# Shaping a minibinder against a fungal nucleotide hydrolase

The target is oxidized purine nucleoside triphosphate hydrolase from Agaricomycetes fungi. The site is a helical patch with neighboring loops and strands, and the binder has 63 residues and faces it with two helices.

Target sequence: MVPPPGIPDAVAEVNTGGSGEWFPAEQIRYYTNVFLVQDDKILLGYKKRGLGIHKYNGFGGKVEPNESTLDAAARELQEEAGITAPLEHVGVLLFVVPGDKWAHIDIFRAMEYSGTITESDEMRPEWFKTTNIPFDDMWDADRYWLPLLLSERHFSGRVDFEKQGDSFVLKKWWFGIHSSSKSQGASKST

Starting binder: MSSRTRAERSALLAKFIAALDRLREAKERLRRDDTPESREEYQKAKEEVRNYLARLIAVLKEA

Folding the sequences together gives this model.
């Protein structure tokens, strides 16, 4: 099975749906998103302003010029939730809306943190049991890929949305996992 | 990886999504009409989501 444009050929399909053709290529803007997962809980932020207002999400934003994606992820986590954490890159999502730049989102997972979780002007952090994730108050596609993050597999996906007035309608999606190797993840020594 | 394993993961994800829909519906019914029956339906729907999610994660972790 061939992944959609923008996803590497080696990614193995887990789920796909929707209809029509994938939207054509546009310029890319880079973003990060961090999810803190401890045991059976996940930390999400209620977005207080901007795109996705009144939805729960991870913590992240635009990658600044001359900033690595890891540095951007760490900076945004501190700015939005008041904490620092060891971050592991666990996936890439392409979020596509016609007429807008493509959002290339690097997804990071943290399993521990330092500092005090603190509400910011942009986000109100809140813990959820992983069995009670507020999917109805998240982007419509998140229910399809968050299980991949919870499985600790490296994943990639693409979601195409269409604007309808002030709303975004999920039109087509594809999510997959990368080949896993225990030796790839086990080599942590320096 | 076999095509059967890929099909199993896709089917479990679809079942998880369907369970989320049933939970949303049960939660709305409970909010509208709080009875022993609607409470039981809500708890059953929560349990379904938990079970499918756990099974899906387990299959996804396999090589």
């Amino acid at each position: 099975m061939v992944p959609p444009p923008g996803i590497p050929d080696a990614v193995a399909e887990v789920n796909t749906g929707g209809s029509g053709e994938w939207f054509p290529a546009e310029q890319i803007r880079y973003y990060t998103n961090v999810f803190l997962v401890q045991d059976d809980k996940i930390l999400l932020g209620y977005k207080k302003r901007g795109l996705g207002i009144h939805k729960y999400n991870g913590f992240g934003g635009k990658v600044e010029p001359n900033e690595s994606t890891l540095d951007a992820a760490a900076r945004e986590l501190q700015e939005e939730a008041g904490i620092t954490a060891p971050l592991e890159h666990v996936g890439v999502l392409l979020f596509v809306v016609p007429g807008d730049k493509w959002a290339h989102i690097d997804i990071f997972r943290a399993m521990e943190y330092s500092g005090t979780i603190t509400e910011s002007d942009e986000m109100r952090p809140e813990w959820f049991k992983t069995t009670n994730i507020p999917f109805d108050d998240m982007w419509d596609a998140d229910r399809y890929w968050l299980p991949l993050l919870l499985s600790e597999r490296h994943f990639s996906g693409r979601v195409d949305f269409e604007k309808q007035g002030d709303s975004f309608v999920l039109k087509k999606w594809w999510f997959g996992i990368h080949s896993s190797s225990k030796s790839q993840g086990a080599s942590k020594s320096t | 990886m076999s095509s059967r394993t890929r099909a199993e993961r896709s089917a479990l994800l679809a079942k998880f999504i369907a369970a989320l829909d049933r939970l949303r519906e049960a939660k709305e019914r409970l909010r509208r009409d709080d009875t022993p029956e609607s409470r039981e339906e809500y708890q059953k729907a929560k349990e379904e989501v938990r079970n499918y999610l756990a099974r899906l994660i387990a299959v996804l972790k396999e090589a």

All structures and binding outcomes here are computed predictions, untested by experiment. Each mutant is made from the best design so far and compared with it. Residues belong to the binder unless marked as the target's.

## Helix 2 beside target L150 and S151

Q: Is predicted binding up, down or flat after I57F?

A: Sharply down. I57 rests against target L150 and S151, whereas the mutant cannot be placed reliably. The ring may be too bulky for this spot.

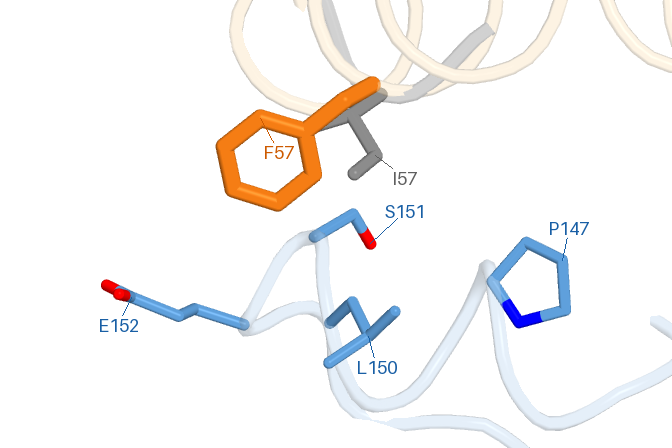
I57F overlaid on the earlier pose near target L150 and S151, with the old side chain gray, the new one orange and target residues blue. These views use one predicted model apiece and draw its polar contacts as dashes; the description keeps to bonds found in a majority of the models.

Q: What does K61M mean for predicted binding?

A: Decline, and a large one. Methionine removes a positive charge but touches target S151 just as lysine does, so the contacts do not explain the loss.

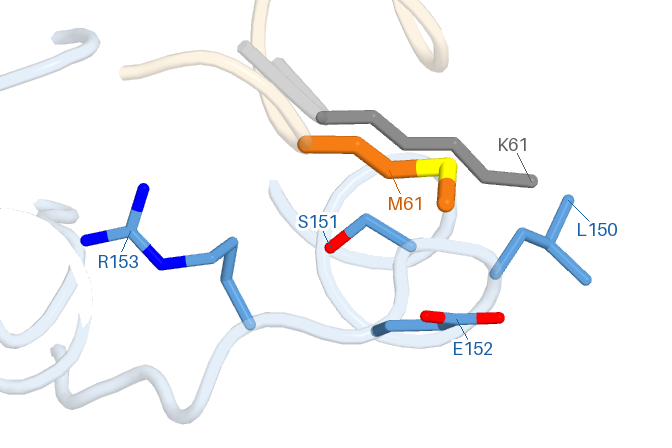
K61M beside target L150, S151, E152 and R153.

## Both helices around target F135 and P147

Q: Does F16Y with L20I raise, lower or preserve predicted binding?

A: It lowers it. On helix 1, Y16 keeps phenylalanine's contacts with target F135 and P147, while I20 holds target F135 but loses target R143. Either the added hydroxyl or the altered branching could be responsible.

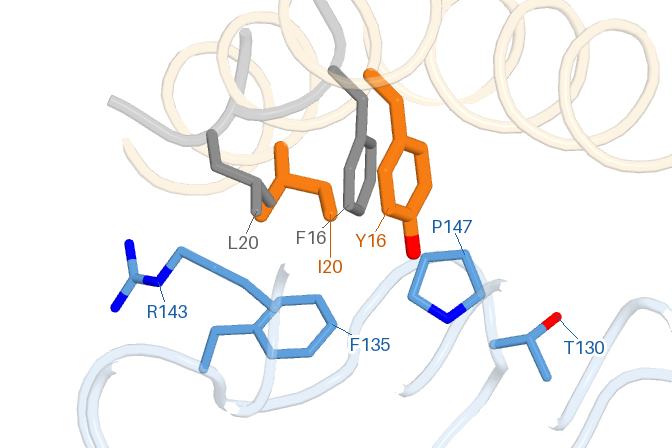
F16Y and L20I near target F135, R143 and P147.

Q: Is S10M with L53V a predicted improvement over the best design so far?

A: No, it is a big step backward. S10 on helix 1 hydrogen bonds to the backbone of target V14, and L53 on helix 2 leans on target P147. The mutant removes that hydroxyl, shortens the leucine and has no dependable pose. The two effects cannot be separated.

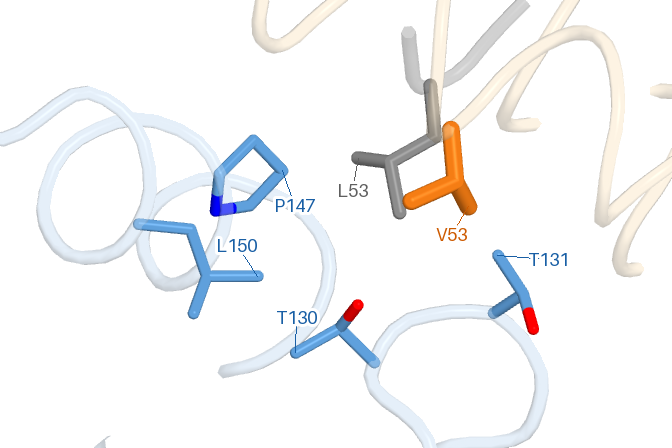
L53V near target T131, P147 and L150.

Q: Is I17M with R24N worth synthesizing for tighter binding?

A: No, it is predicted to bind far worse. M17 keeps isoleucine's contacts with target R143 and Y144. Further along helix 1, R24 forms a salt bridge with target D136, which the short, neutral N24 only grazes. That loss may matter, though methionine's flexibility could too.

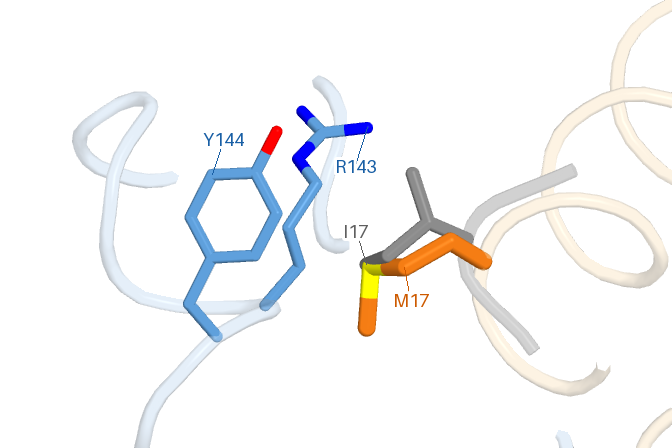
I17M beside target R143 and Y144.

Q: What is the net effect of F16L on predicted binding?

A: A large net loss. F16 lies against target F135 and P147, and with leucine no convincing pose emerges. Aromatic faces fit well against phenylalanine and proline rings, and leucine probably cannot supply that broad surface.

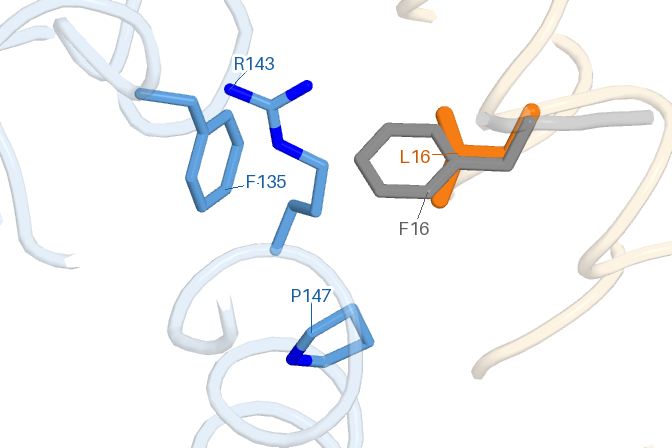
F16L near target F135, R143 and P147.

Q: Does F16Y with K61M send predicted binding up, down or nowhere?

A: Down. Y16 keeps target P147 but loses target F135, while M61 still meets target S151. Elsewhere, I57 loses target S151, L53 gains target T131, and R9 nears the like-charged target R153. The drop is smaller than for K61M alone, suggesting that the effects do not simply add.

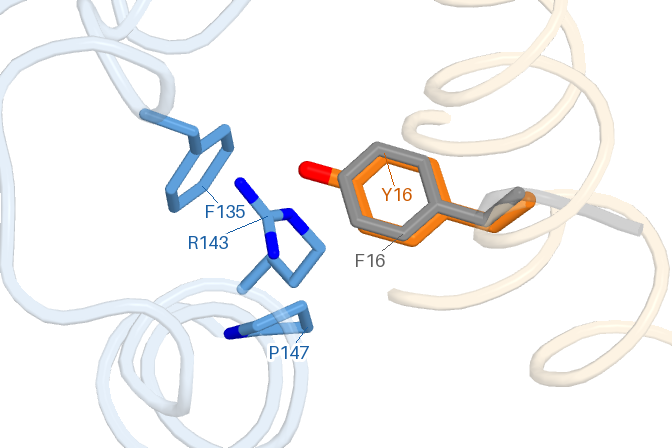
F16Y near target F135, R143 and P147.

## From target L150 across to the V14 strand

Q: Which word describes the predicted binding consequence of I57E?

A: Decline, a steep one. Isoleucine's fit against target L150 and S151 gives way to an uncertain pose. Burying a carboxylate beside a leucine is probably costly.

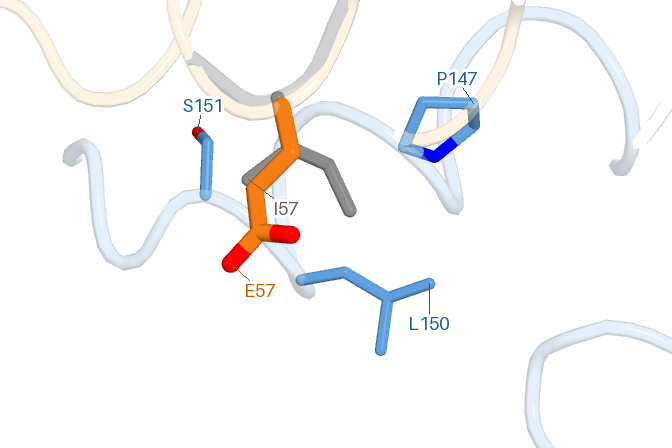
I57E overlaid on the earlier pose near target P147, L150 and S151.

Q: Is predicted binding raised, lowered or preserved by S10L with L13A?

A: Roughly preserved. L10 trades serine's hydrogen bond for contact with target E13 and V14. L13 sits against target N15, but A13 only brushes target V14 and N15. R6 gains a salt bridge to target E13 and L60 reaches target I177, so gains may offset losses. Neither substitution is kept.

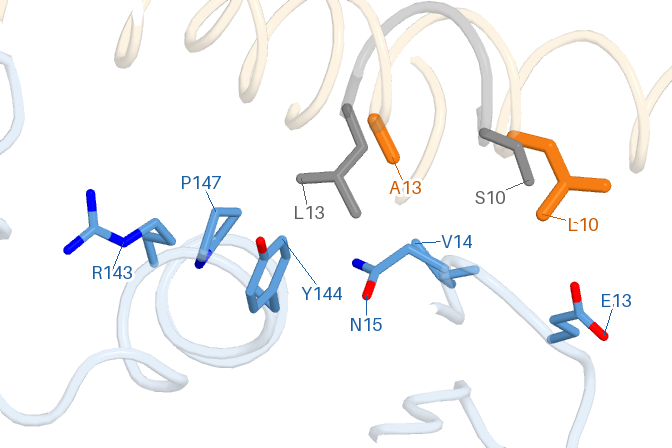
S10L and L13A near target E13, V14, N15 and Y144.

Q: Does I57T improve on the best design so far?

A: No, predicted binding falls a long way. Threonine keeps contact with target L150 but loses target S151. It branches like isoleucine yet is smaller and polar, so with I57F and I57E it suggests that both size and hydrophobicity matter here.

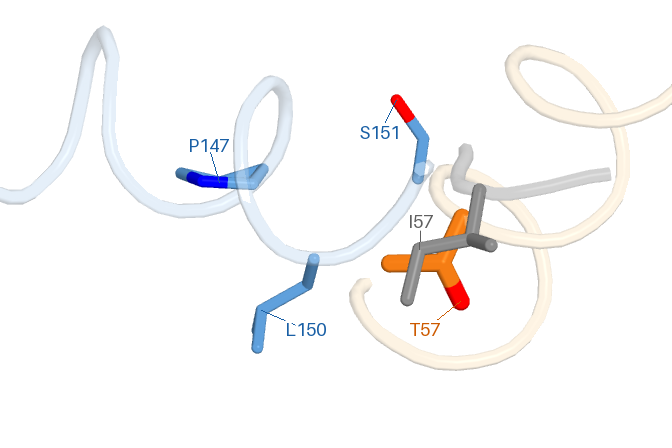
I57T near target P147, L150 and S151.

Q: If the goal is tighter binding, is L60A worth making?

A: No, it is expected to bind much worse. L60 on helix 2 nestles among target V14, P147, L148 and S151, and its backbone hydrogen bonds to target R153. The mutant has no trustworthy pose, plausibly because a methyl group leaves this mostly nonpolar patch uncovered.

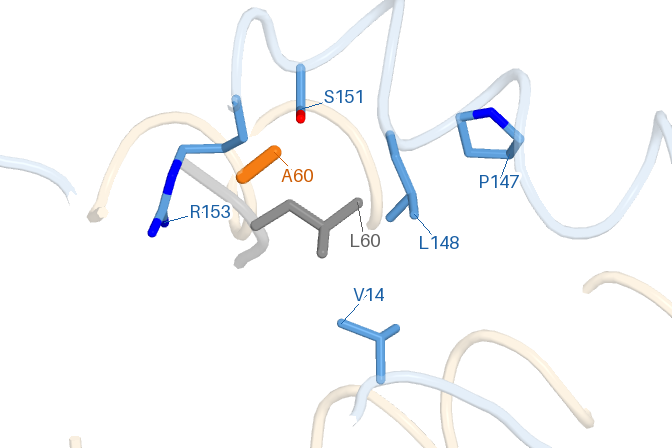
L60A overlaid on the earlier pose near target V14, P147, L148 and S151.

Q: What net change in predicted binding follows S10F with L60T?

A: A heavy loss, and the binder sits differently. Both positions leave their former partners around target V14: F10 now meets target D40, and T60 meets target T131 and F135. These contacts appear to reflect displacement, which either substitution could cause.

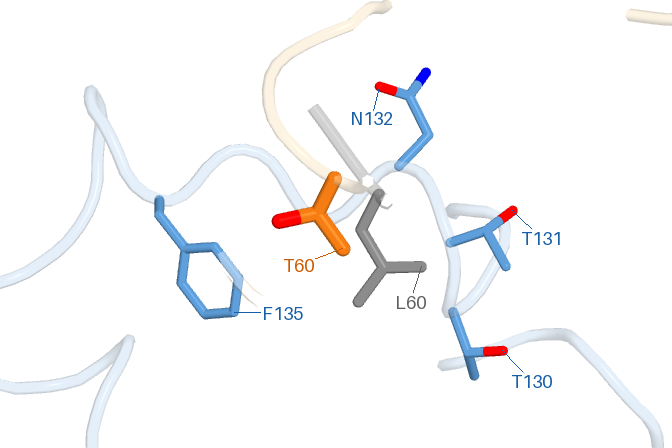
L60T near target T131 and F135, with the old binder overlaid on the new pose.

Q: Up, down or flat: where does predicted binding go after S10R with L60Y?

A: Up. R10 exchanges serine's hydrogen bond for a salt bridge with target E13. Y60 loses target S151, keeps leucine's other contacts and adds a hydrogen bond to target N15. Its ring may cover the nonpolar patch while its hydroxyl reaches the polar rim, though neither substitution can take sole credit. Both are carried forward.

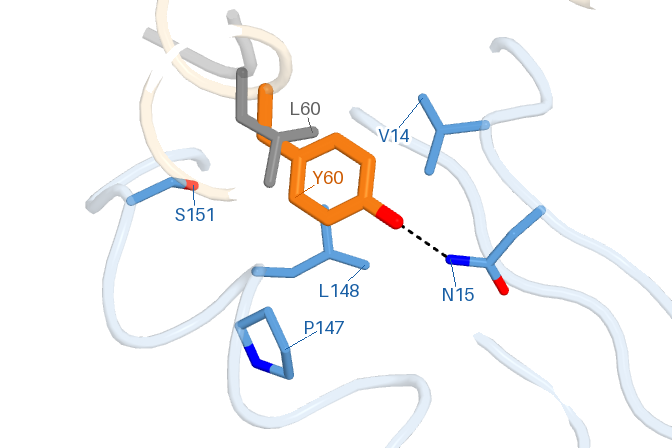
L60Y among target V14, N15, P147 and L148.

Q: Is L20D with Y60E a predicted advance on this new best design?

A: No, it is a major setback. L20 contacts target F135 and R143, and Y60 covers target V14, P147 and L148. With acids at both positions, the binder finds no reliable placement, probably because charged groups shed water reluctantly against nonpolar surfaces.

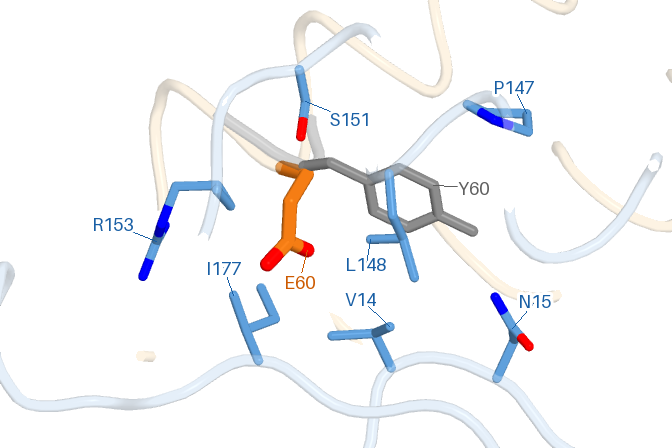
Y60E overlaid on the earlier pose near target V14, N15, P147 and L148.

## The target loop at T131 and D136

Q: Does R50A merit synthesis as a tighter binder?

A: Likely yes, since predicted binding improves. Alanine on helix 2 touches target T131 as arginine does, and I57 gains contact with target P147. Removing a long, charged side chain may let the helix settle better. R50A is carried forward.

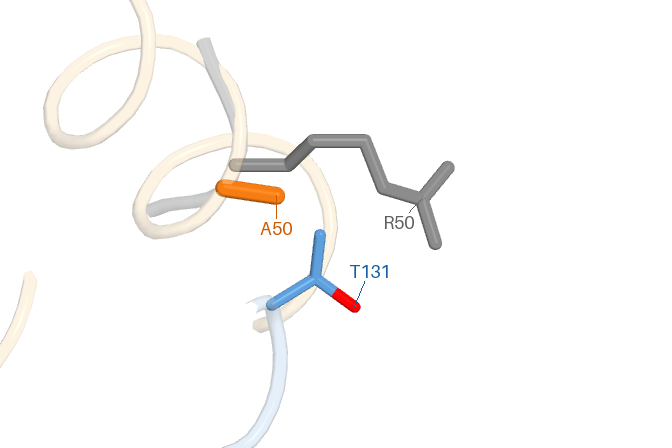
R50A beside target T131.

Q: On balance, what does R24H do to predicted binding?

A: It has essentially no net effect. Histidine stays against target D136, replacing the salt bridge with a hydrogen bond, and avoids arginine's like-charge approach to target R143. These changes may cancel. R24 stays.

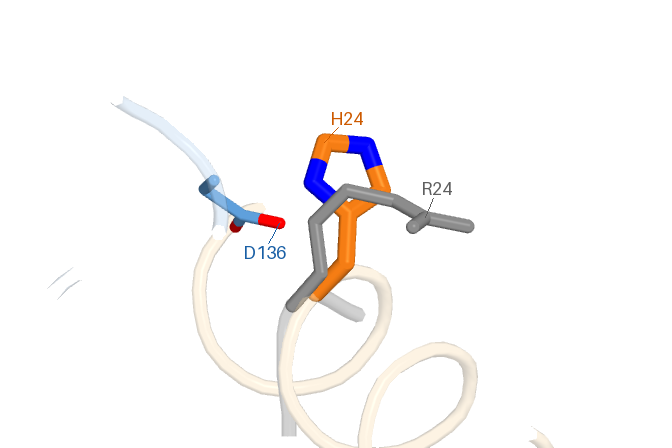
R24H beside target D136.

## Helix 1 and the binder's loop

Q: Is predicted binding up, down or flat with R9F and I17Y?

A: Down. R9 only skims target E13 and V14, while F9 rests on target V14, as M1 now does. Y17 keeps target Y144 and hydrogen bonds to target N15 but loses target R143, and I57 loses target P147. The added bulk may shift the binder, though the blame cannot be divided.

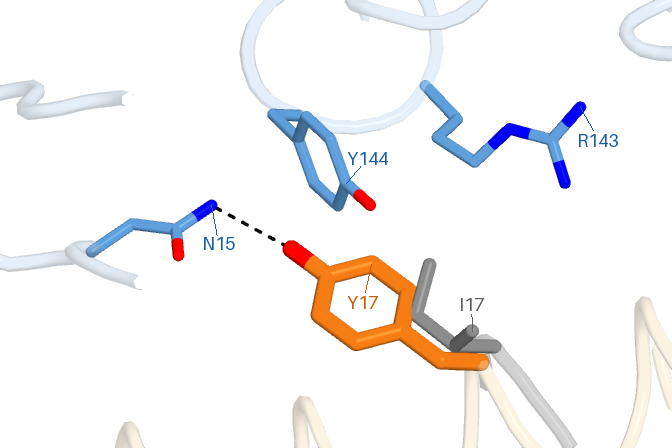
I17Y near target N15, R143 and Y144.

Q: What is the predicted binding effect of D33N?

A: None. Neither aspartate nor asparagine makes lasting target contact from this loop position, which fits the roughly unchanged result. D33 stays.

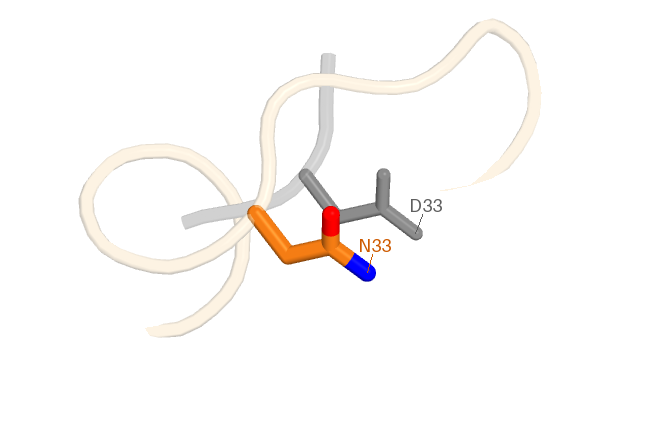
D33N, with no target residue close enough to draw.

## What this target wants

The best design overall carries S10R, R50A and L60Y. It is predicted to bind far better than the start, with a confidently modelled interface.

Final binder: MSSRTRAERRALLAKFIAALDRLREAKERLRRDDTPESREEYQKAKEEVANYLARLIAVYKEA

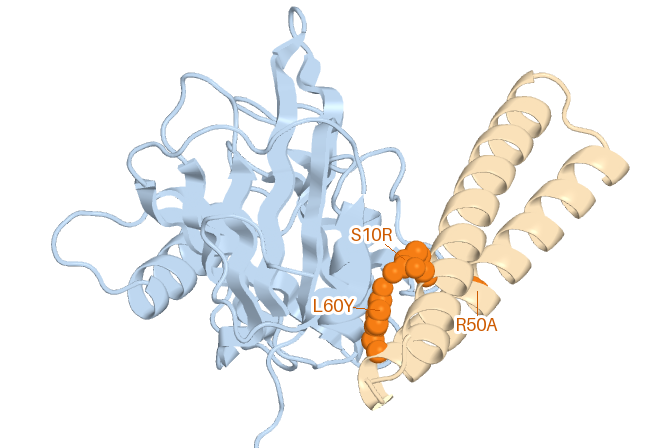
The final complex, with the target pale blue, the binder pale orange and the S10R, R50A and L60Y side chains as orange spheres.

The predictions favor a closely fitted hydrophobic core. On helix 1, that means phenylalanine at 16 and aliphatic L13, I17 and L20 across target F135, R143 and Y144. On helix 2, L53 and L56 meet target P147, and isoleucine beats every replacement tried at 57. Position 60 favors a large side chain, leucine or tyrosine, over target V14, P147 and L148.

At the rim, the models favor a small residue at 50, lysine at 61, and arginine or histidine at 24 to reach target D136. R10 and Y60 are supported only as a pair, and their respective bonds to target E13 and N15 are absent from the final model, so those bonds may not be essential.

The predictions argue against acids in the core, shrinking positions 16, 57 or 60, and assuming that a larger ring always fits better.